The target is RsbS from Gammaproteobacteria, a negative regulator of sigma-B.

Target sequence: MEQAIPINRLKQALIVSFQVDLSLSLLATFEMTLLSRLSEEGIKGVLIDLSGLKTCGCDELMGLLALAKAVEMMGRHCVFVGLRPGLVMGMLDVGMDTSEMVSVASLEQGMELL

The site centres on a largely nonpolar helical stretch of the target, from P85 to V94, which includes the acidic D93. Target loops around T55, R84 and T98 to V104 flank it. The binder is an 80-residue miniprotein that meets this surface with its first helix, its third helix and a long loop.

Starting sequence: SMFLKFLRDMLKAIRNGETEVEDMKFVKGEKQEELEEEVEAESDGSEEDFDKKYKEKFGERLEKKIKELEKEEAARKANN

The two are predicted to dock like this:
Amino acid sequence: MEQAIPINRLKQALIVSFQVDLSLSLLATFEMTLLSRLSEEGIKGVLIDLSGLKTCGCDELMGLLALAKAVEMMGRHCVFVGLRPGLVMGMLDVGMDTSEMVSVASLEQGMELL
Amino acid sequence: SMFLKFLRDMLKAIRNGETEVEDMKFVKGEKQEELEEEVEAESDGSEEDFDKKYKEKFGERLEKKIKELEKEEAARKANN
């Protein structure tokens, strides 16, 4: 049984918060829902708030990066918000390609990019 | 790149005491586990001393990673 990840709208942005656990199956279900919501009129992109995420597996992080690429391919922006230092270090330690990531400290900063 | 600027800002915030660094056991990785073990061996056993030394060594590791990424970016630009 899968839990739905809420997607909230504020003006031109979809806002998503991941709280605790991120699995590949949850991410796949979320992707389907997110890409559908990005087709709504007036939506410029999505702010993915990761500030509540304390641990995450490498496969799940790679899935998030792949999701960000899919959003950009649709002509929308994908901005990560609130990446914590420990998560960032883990990404760098395993050699993830972070060169194209758009990341900011706050939702307010993310809204300014849209 | 924008991500490199984000990393530099994060490093600055850590060193200025503006951002807390989480315990390595919340982010899986061999090098992060090695850091935790190294700091534990060097600390006086108090949680406060462990946190201080962990934060300092974390900052050193992050700066090293940032410099590596900056070198890679410069190399890519030089190949064009």

All structures and binding effects described here are computed, not measured. Each mutant is made from the best sequence so far, called the working design, and compared with it. Target residues are identified as such, and all others belong to the binder.

The first mutant, F3->N + F58->D, comes out far behind in the prediction. F3 on the first helix lies against target T98, M101 and S103, while F58 on the third covers target P85, G86 and M89. With both rings replaced by small polar groups, no reliable binding arrangement emerges. Lost nonpolar contact is the likely cause, though the two effects cannot be separated.

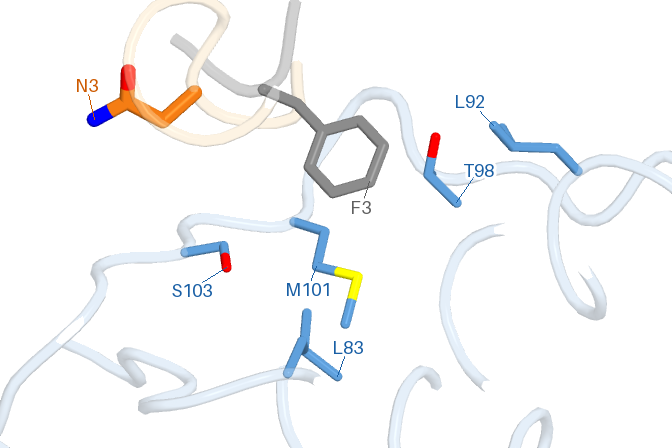
F3->N beside target T98, M101 and S103, with the old side chain gray, the new one orange and target residues blue. In every panel, a dashed line is a polar contact in that particular model; only those that persist from model to model count as bonds in the text.

M2->V leaves the modelled interface about as good as before. The methionine rests on target V102, whereas the shorter valine only grazes target V102 and S103. This contact near the end of the helix seems to contribute little, and the starting sequence remains the working design.

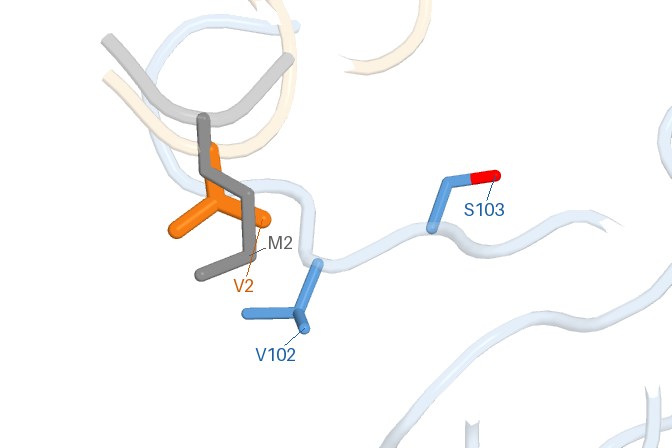
M2->V with target V102 and S103.

E22->I + K31->F performs about level with the working design in silico. Position 22 has no lasting contact in either form. K31 touches target D93, and phenylalanine extends that contact to target M89 and G90, but R61 loses its salt bridge to target D93. Gains and losses may cancel, and neither swap is kept.

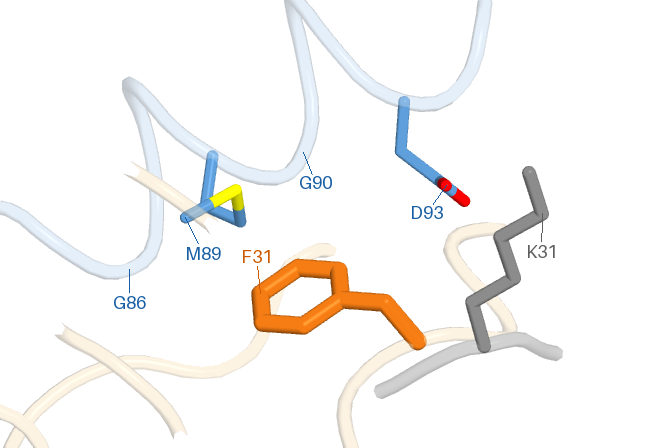
K31->F near target M89, G90 and D93.

L62->R is predicted to destabilize the complex severely. L62 on the third helix sits against target M89, a pairing of two nonpolar side chains, and the arginine mutant cannot be placed on the target with confidence. A long, charged side chain is probably hard to accommodate where access to water is limited.

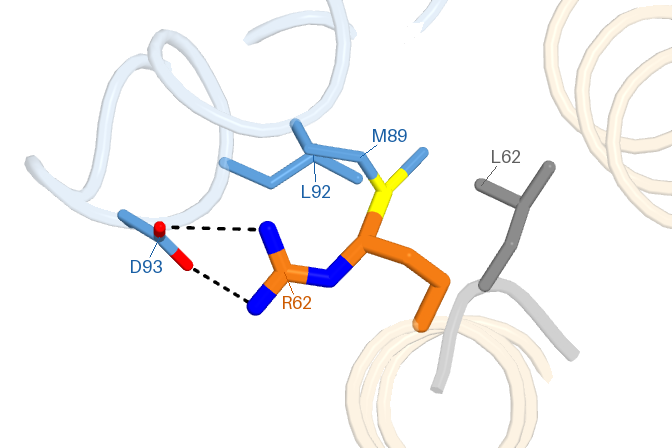
L62->R with target M89, L92 and D93.

With F3->R, the prediction is essentially unchanged. The ring's contacts with target T98, M101 and S103 disappear, and arginine forms no steady replacement. F3 stays, but its packing appears dispensable here. That points toward F58->D as the more damaging swap in the first mutant, although asparagine need not behave like arginine.

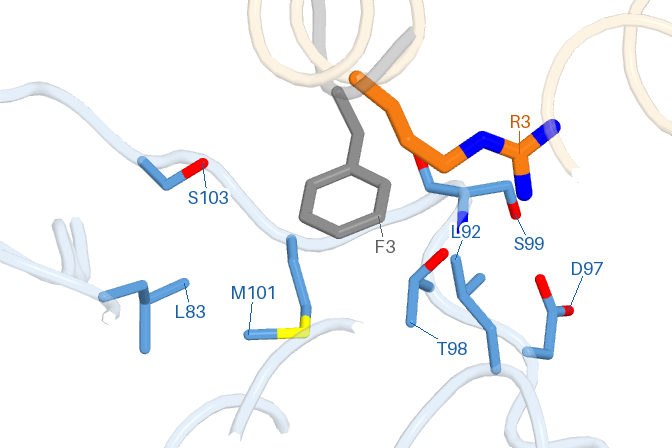
F3->R near target T98, M101 and S103.

F26->N + E47->K comes out ahead in the prediction and becomes the working design. In the loop, F26 leans on target K54 and T55. N26 instead lies against target R84, G86 and L87, hydrogen bonding to the backbone of the last two, while its own backbone pairs with target C56. D23 also gains a backbone hydrogen bond to target G86. A small amide is well suited to the exposed backbone groups at the start of a helix. Position 47 makes no steady contact before or after, so N26 is the likelier contributor, though this pair does not isolate it.

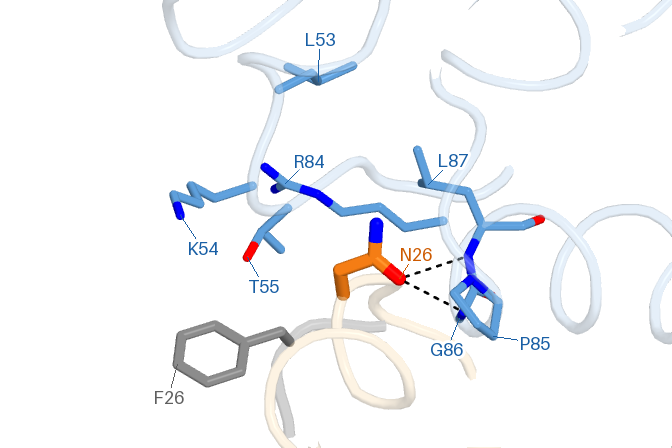
F26->N among target K54, T55, R84, G86 and L87.

N26->F + K28->D makes no clear difference in silico and is set aside. The restored phenylalanine trades the asparagine's hydrogen bonds for broad packing that includes target C56, L61, L87 and V94. Position 28 gives up its contact with target T55 and its backbone bond to target C56. The new nonpolar contact may roughly compensate for the lost bonds.

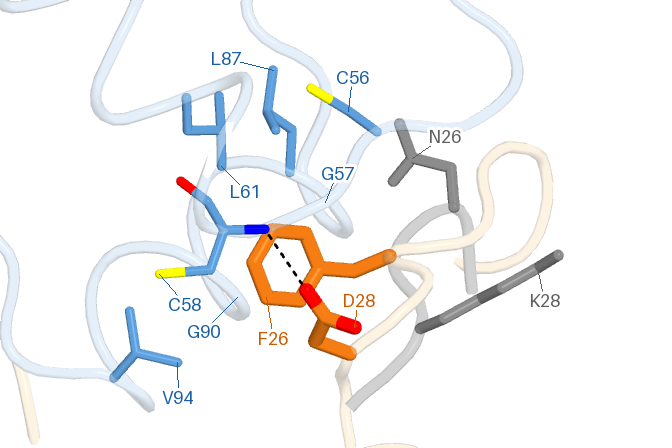
N26->F + K28->D near target C56, L61, L87 and V94, with the old binder superimposed on the new pose.

For K25->D + V27->Q, predicted binding stays much the same. K25 only brushes target G86, and aspartate makes no lasting contact. V27 touches target G86, L87 and G90, of which glutamine retains only L87. The loop also sheds two backbone hydrogen bonds, so the contacts do not readily explain the even result. The working design is unchanged.

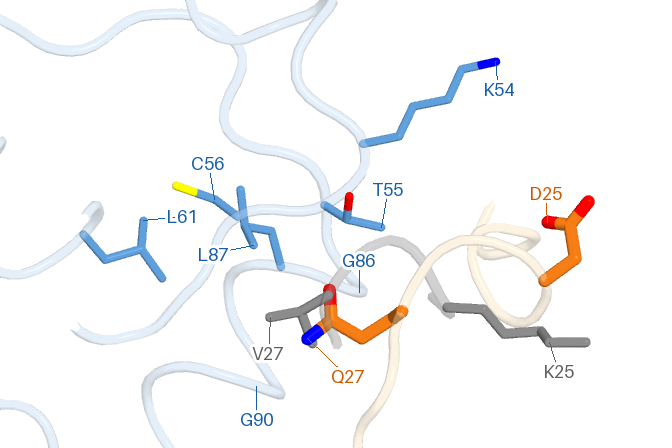
K25->D + V27->Q with target T55, C56, G86, L87 and G90.

K28->D on its own outperforms the working design in silico and is carried forward. Lysine packs against target T55 and shares a backbone bond with target C56, whereas aspartate only skims that loop. Elsewhere, L7, V27 and Q32 gain contacts while F6, I14 and T19 lose some, leaving no obvious structural reason for the gain. Since the same swap brings no benefit alongside N26->F, asparagine appears preferable at position 26 when D28 is present.

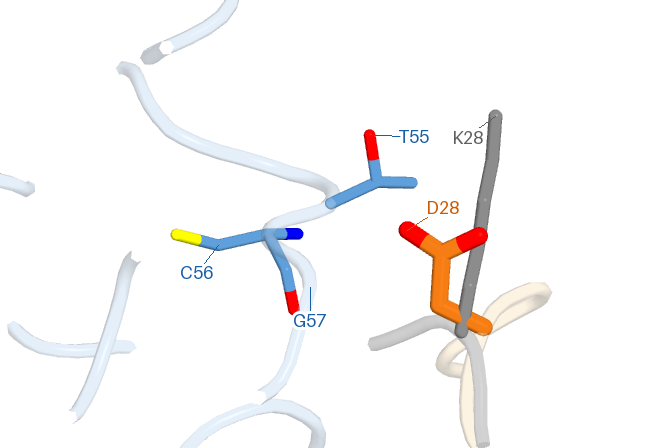
K28->D beside target T55, C56 and G57.

With K31->H + L69->W, the modelled interface improves, and both swaps join the working design. L69 on the third helix scarcely reaches target L92 and T98. Tryptophan, larger and equipped with a ring NH, hydrogen bonds to target T98 and rests on target S99. Histidine meanwhile loosens the contact of position 31 with target D93. The tryptophan's reach is a plausible explanation, but neither swap is tested alone.

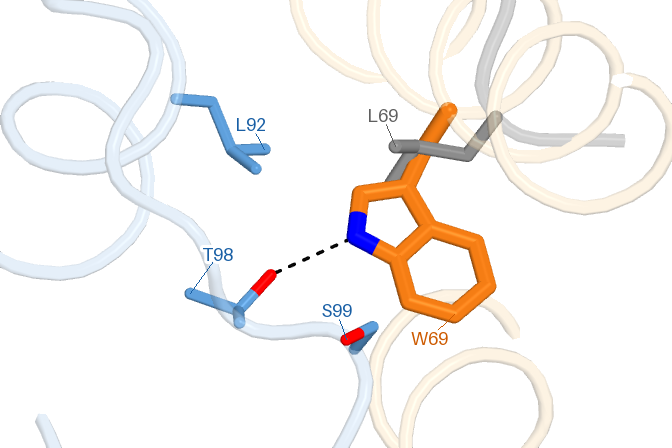
L69->W with target L92, T98 and S99.

K65->N + R76->T underperforms by a wide margin in silico. K65 lays its hydrocarbon stem along target L92 and forms a salt bridge with target D93; the short, neutral asparagine keeps only the first contact. Threonine loses the contact of R76 with target S99, and the bond from W69 to target T98 also goes. This face of the third helix seems to need long side chains, positive charge or both.

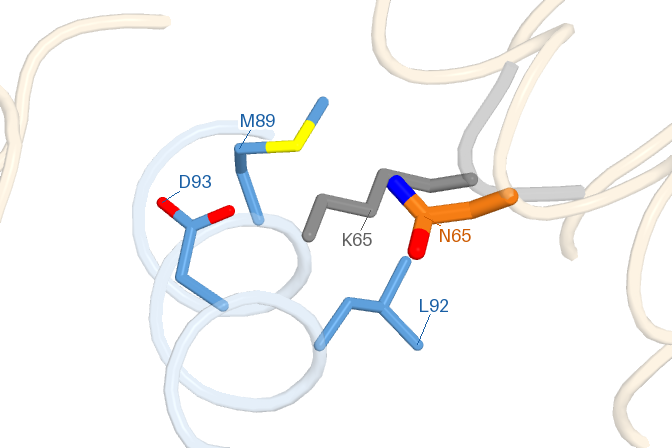
K65->N beside target M89, L92 and D93.

M10->F + M24->I is predicted to destabilize the complex greatly. M10 fits against target P85 and V88, while M24 lightly touches target P85 and G86. The mutant has no dependable bound arrangement. Methionine is flexible, and a rigid ring or a branched side chain may fit poorly around the target's proline, so either swap could be responsible.

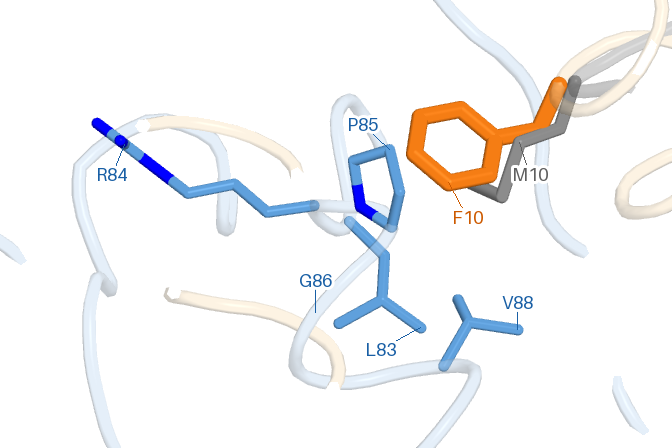
M10->F near target P85 and V88, with the mutant superimposed on the earlier design's pose.

D23->F comes out even in the prediction and is not adopted. Aspartate forms a salt bridge with target R84, and phenylalanine packs against the same arginine instead. Both preserve the backbone hydrogen bond to target G86. Arginine can partner an aromatic ring as well as an acid, which may explain the tolerance.

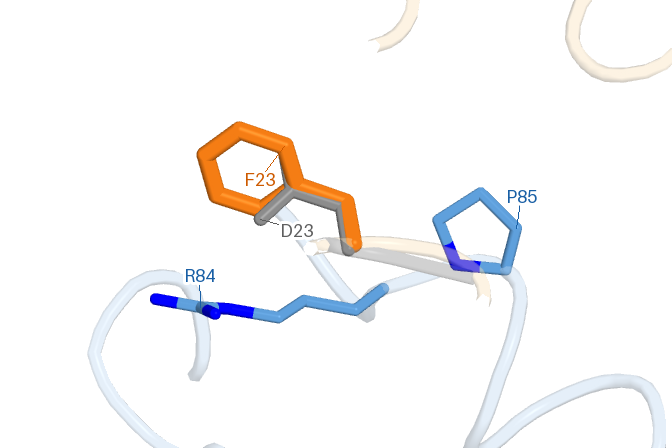
D23->F with target R84 and P85.

Under S1->M + E30->G, the modelled interface deteriorates. Only faint contacts vanish at the swapped positions, those of S1 with target S99 and of E30 with target D93 and V94. However, N26 loses its hydrogen bond to the backbone of target G86. Glycine may make the loop too flexible to hold that geometry, although an effect of M1 cannot be excluded.

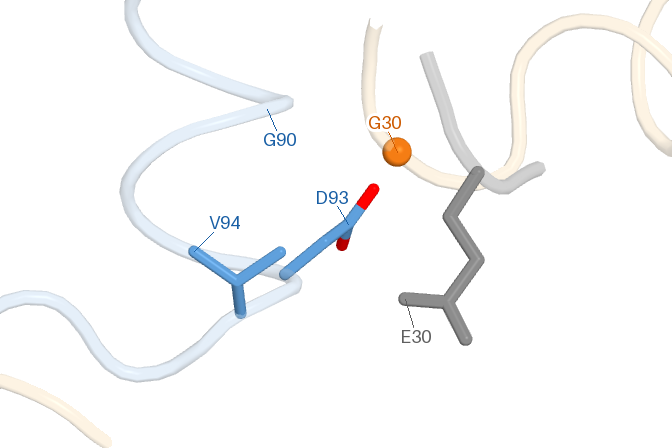
E30->G near target G90, D93 and V94.

F3->E + I14->V falls far behind in the prediction. Glutamate hydrogen bonds to target T98 and the backbone of target S99 but abandons target M101 and S103. Valine, one carbon smaller than isoleucine, hardly reaches target P85, and N26 loses its hold on target G86. Because arginine is tolerated at position 3 in an earlier background, losing the ring is an incomplete explanation. The negative charge or the thinner packing at position 14 may matter more.

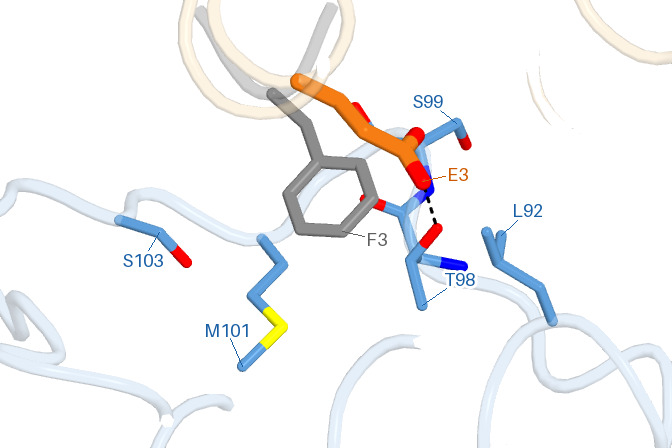
F3->E among target T98, S99, M101 and S103.

N26->T + K65->M strongly underperforms the working design in silico. Threonine still touches target G86 but lacks the asparagine's hydrogen bond. Methionine lies against target M89, L92 and D93 but cannot form the lysine's salt bridge, and W69 loses its bond to target T98. Added packing apparently fails to make up for these polar interactions.

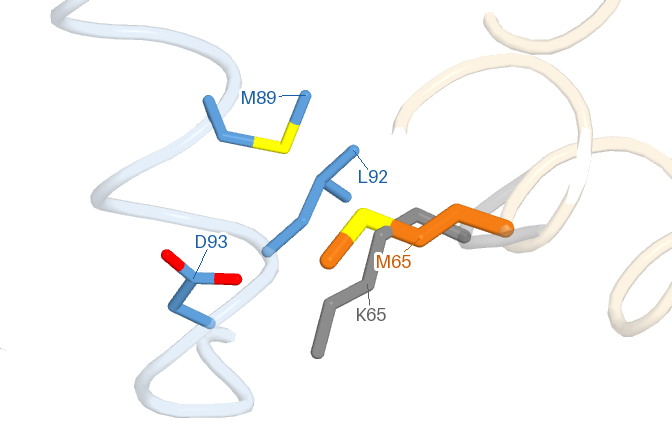
K65->M with target M89, L92 and D93.

With H31->N + R76->N, the modelled interface deteriorates sharply. N31 gains a hydrogen bond to target D93, which histidine only grazes. Yet N76 no longer reaches target S99, W69 loses its bond to target T98, and I14 slips off target P85. Both mutants that shorten R76 fare poorly, suggesting that the arginine helps secure this end of the helix, though each carries a second swap.

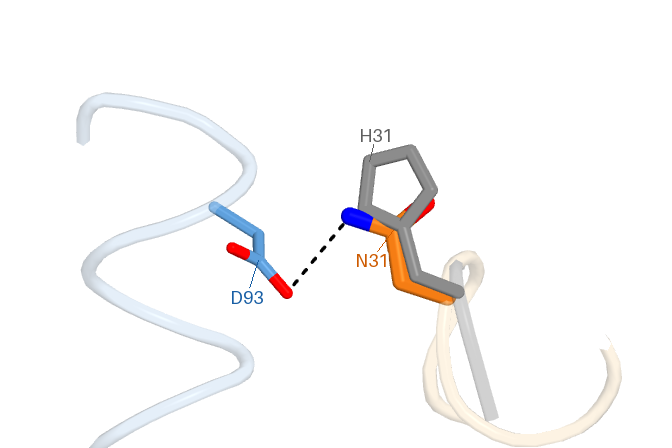
H31->N beside target D93.

L7->V + E30->R comes out a long way behind in the prediction. L7 lightly touches target V88 and L92, and valine settles against target V88 as the contacts of F3 and F6 rearrange. R30 loses the glutamate's slight contact with target D93 and V94. The hydrogen bonds from N26 to target G86 and from W69 to target T98 both disappear, so these swaps may act indirectly, by shifting how the binder sits.

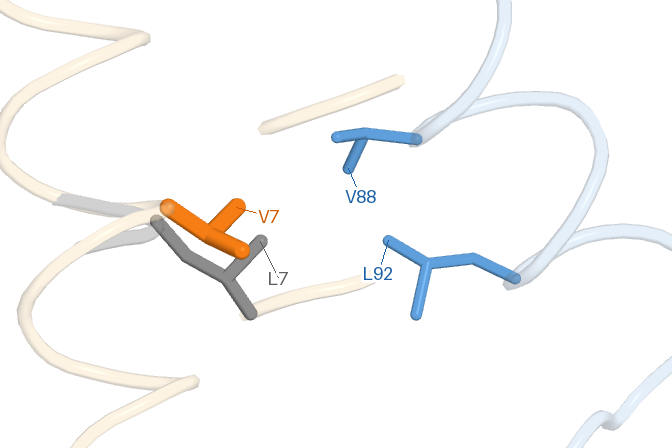
L7->V near target V88 and L92.

The best design overall therefore carries F26->N + K28->D + K31->H + E47->K + L69->W. It comes out far ahead of the starting sequence in the prediction, and its interface is modelled with confidence.

Final sequence: SMFLKFLRDMLKAIRNGETEVEDMKNVDGEHQEELEEEVEAESDGSKEDFDKKYKEKFGERLEKKIKEWEKEEAARKANN

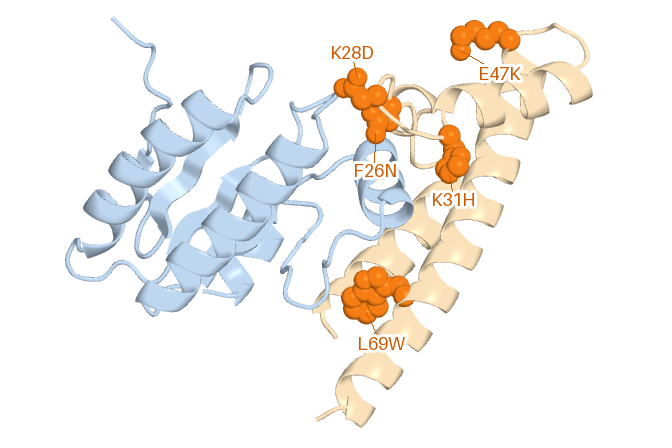
The final complex, with the target pale blue, the binder pale orange and side chains that differ from the start as orange spheres.

For this target, the predictions favor a nonpolar core over target P85, V88 and M89, supplied by F6, M10 and I14 on the first helix and F58 and L62 on the third. Around it they favor precisely placed polar groups: a small amide at position 26 for the backbone of target G86, and a long cation at 65 for target D93. Tryptophan at 69 and arginine at 76 reach target T98 and S99, and aspartate is preferred to lysine at 28. Position 2 tolerates a smaller side chain, and position 23 accepts either an acid or an aromatic ring against target R84.

The clearest thing to avoid is arginine at position 62. Paired swaps also argue, less directly, against charge at 58, a bulky ring at 10, shorter side chains at 7, 14 and 76, a neutral residue at 65, and replacing E30. Extra packing is not predicted to help when the hydrogen bonds and salt bridge around the core are lost in exchange.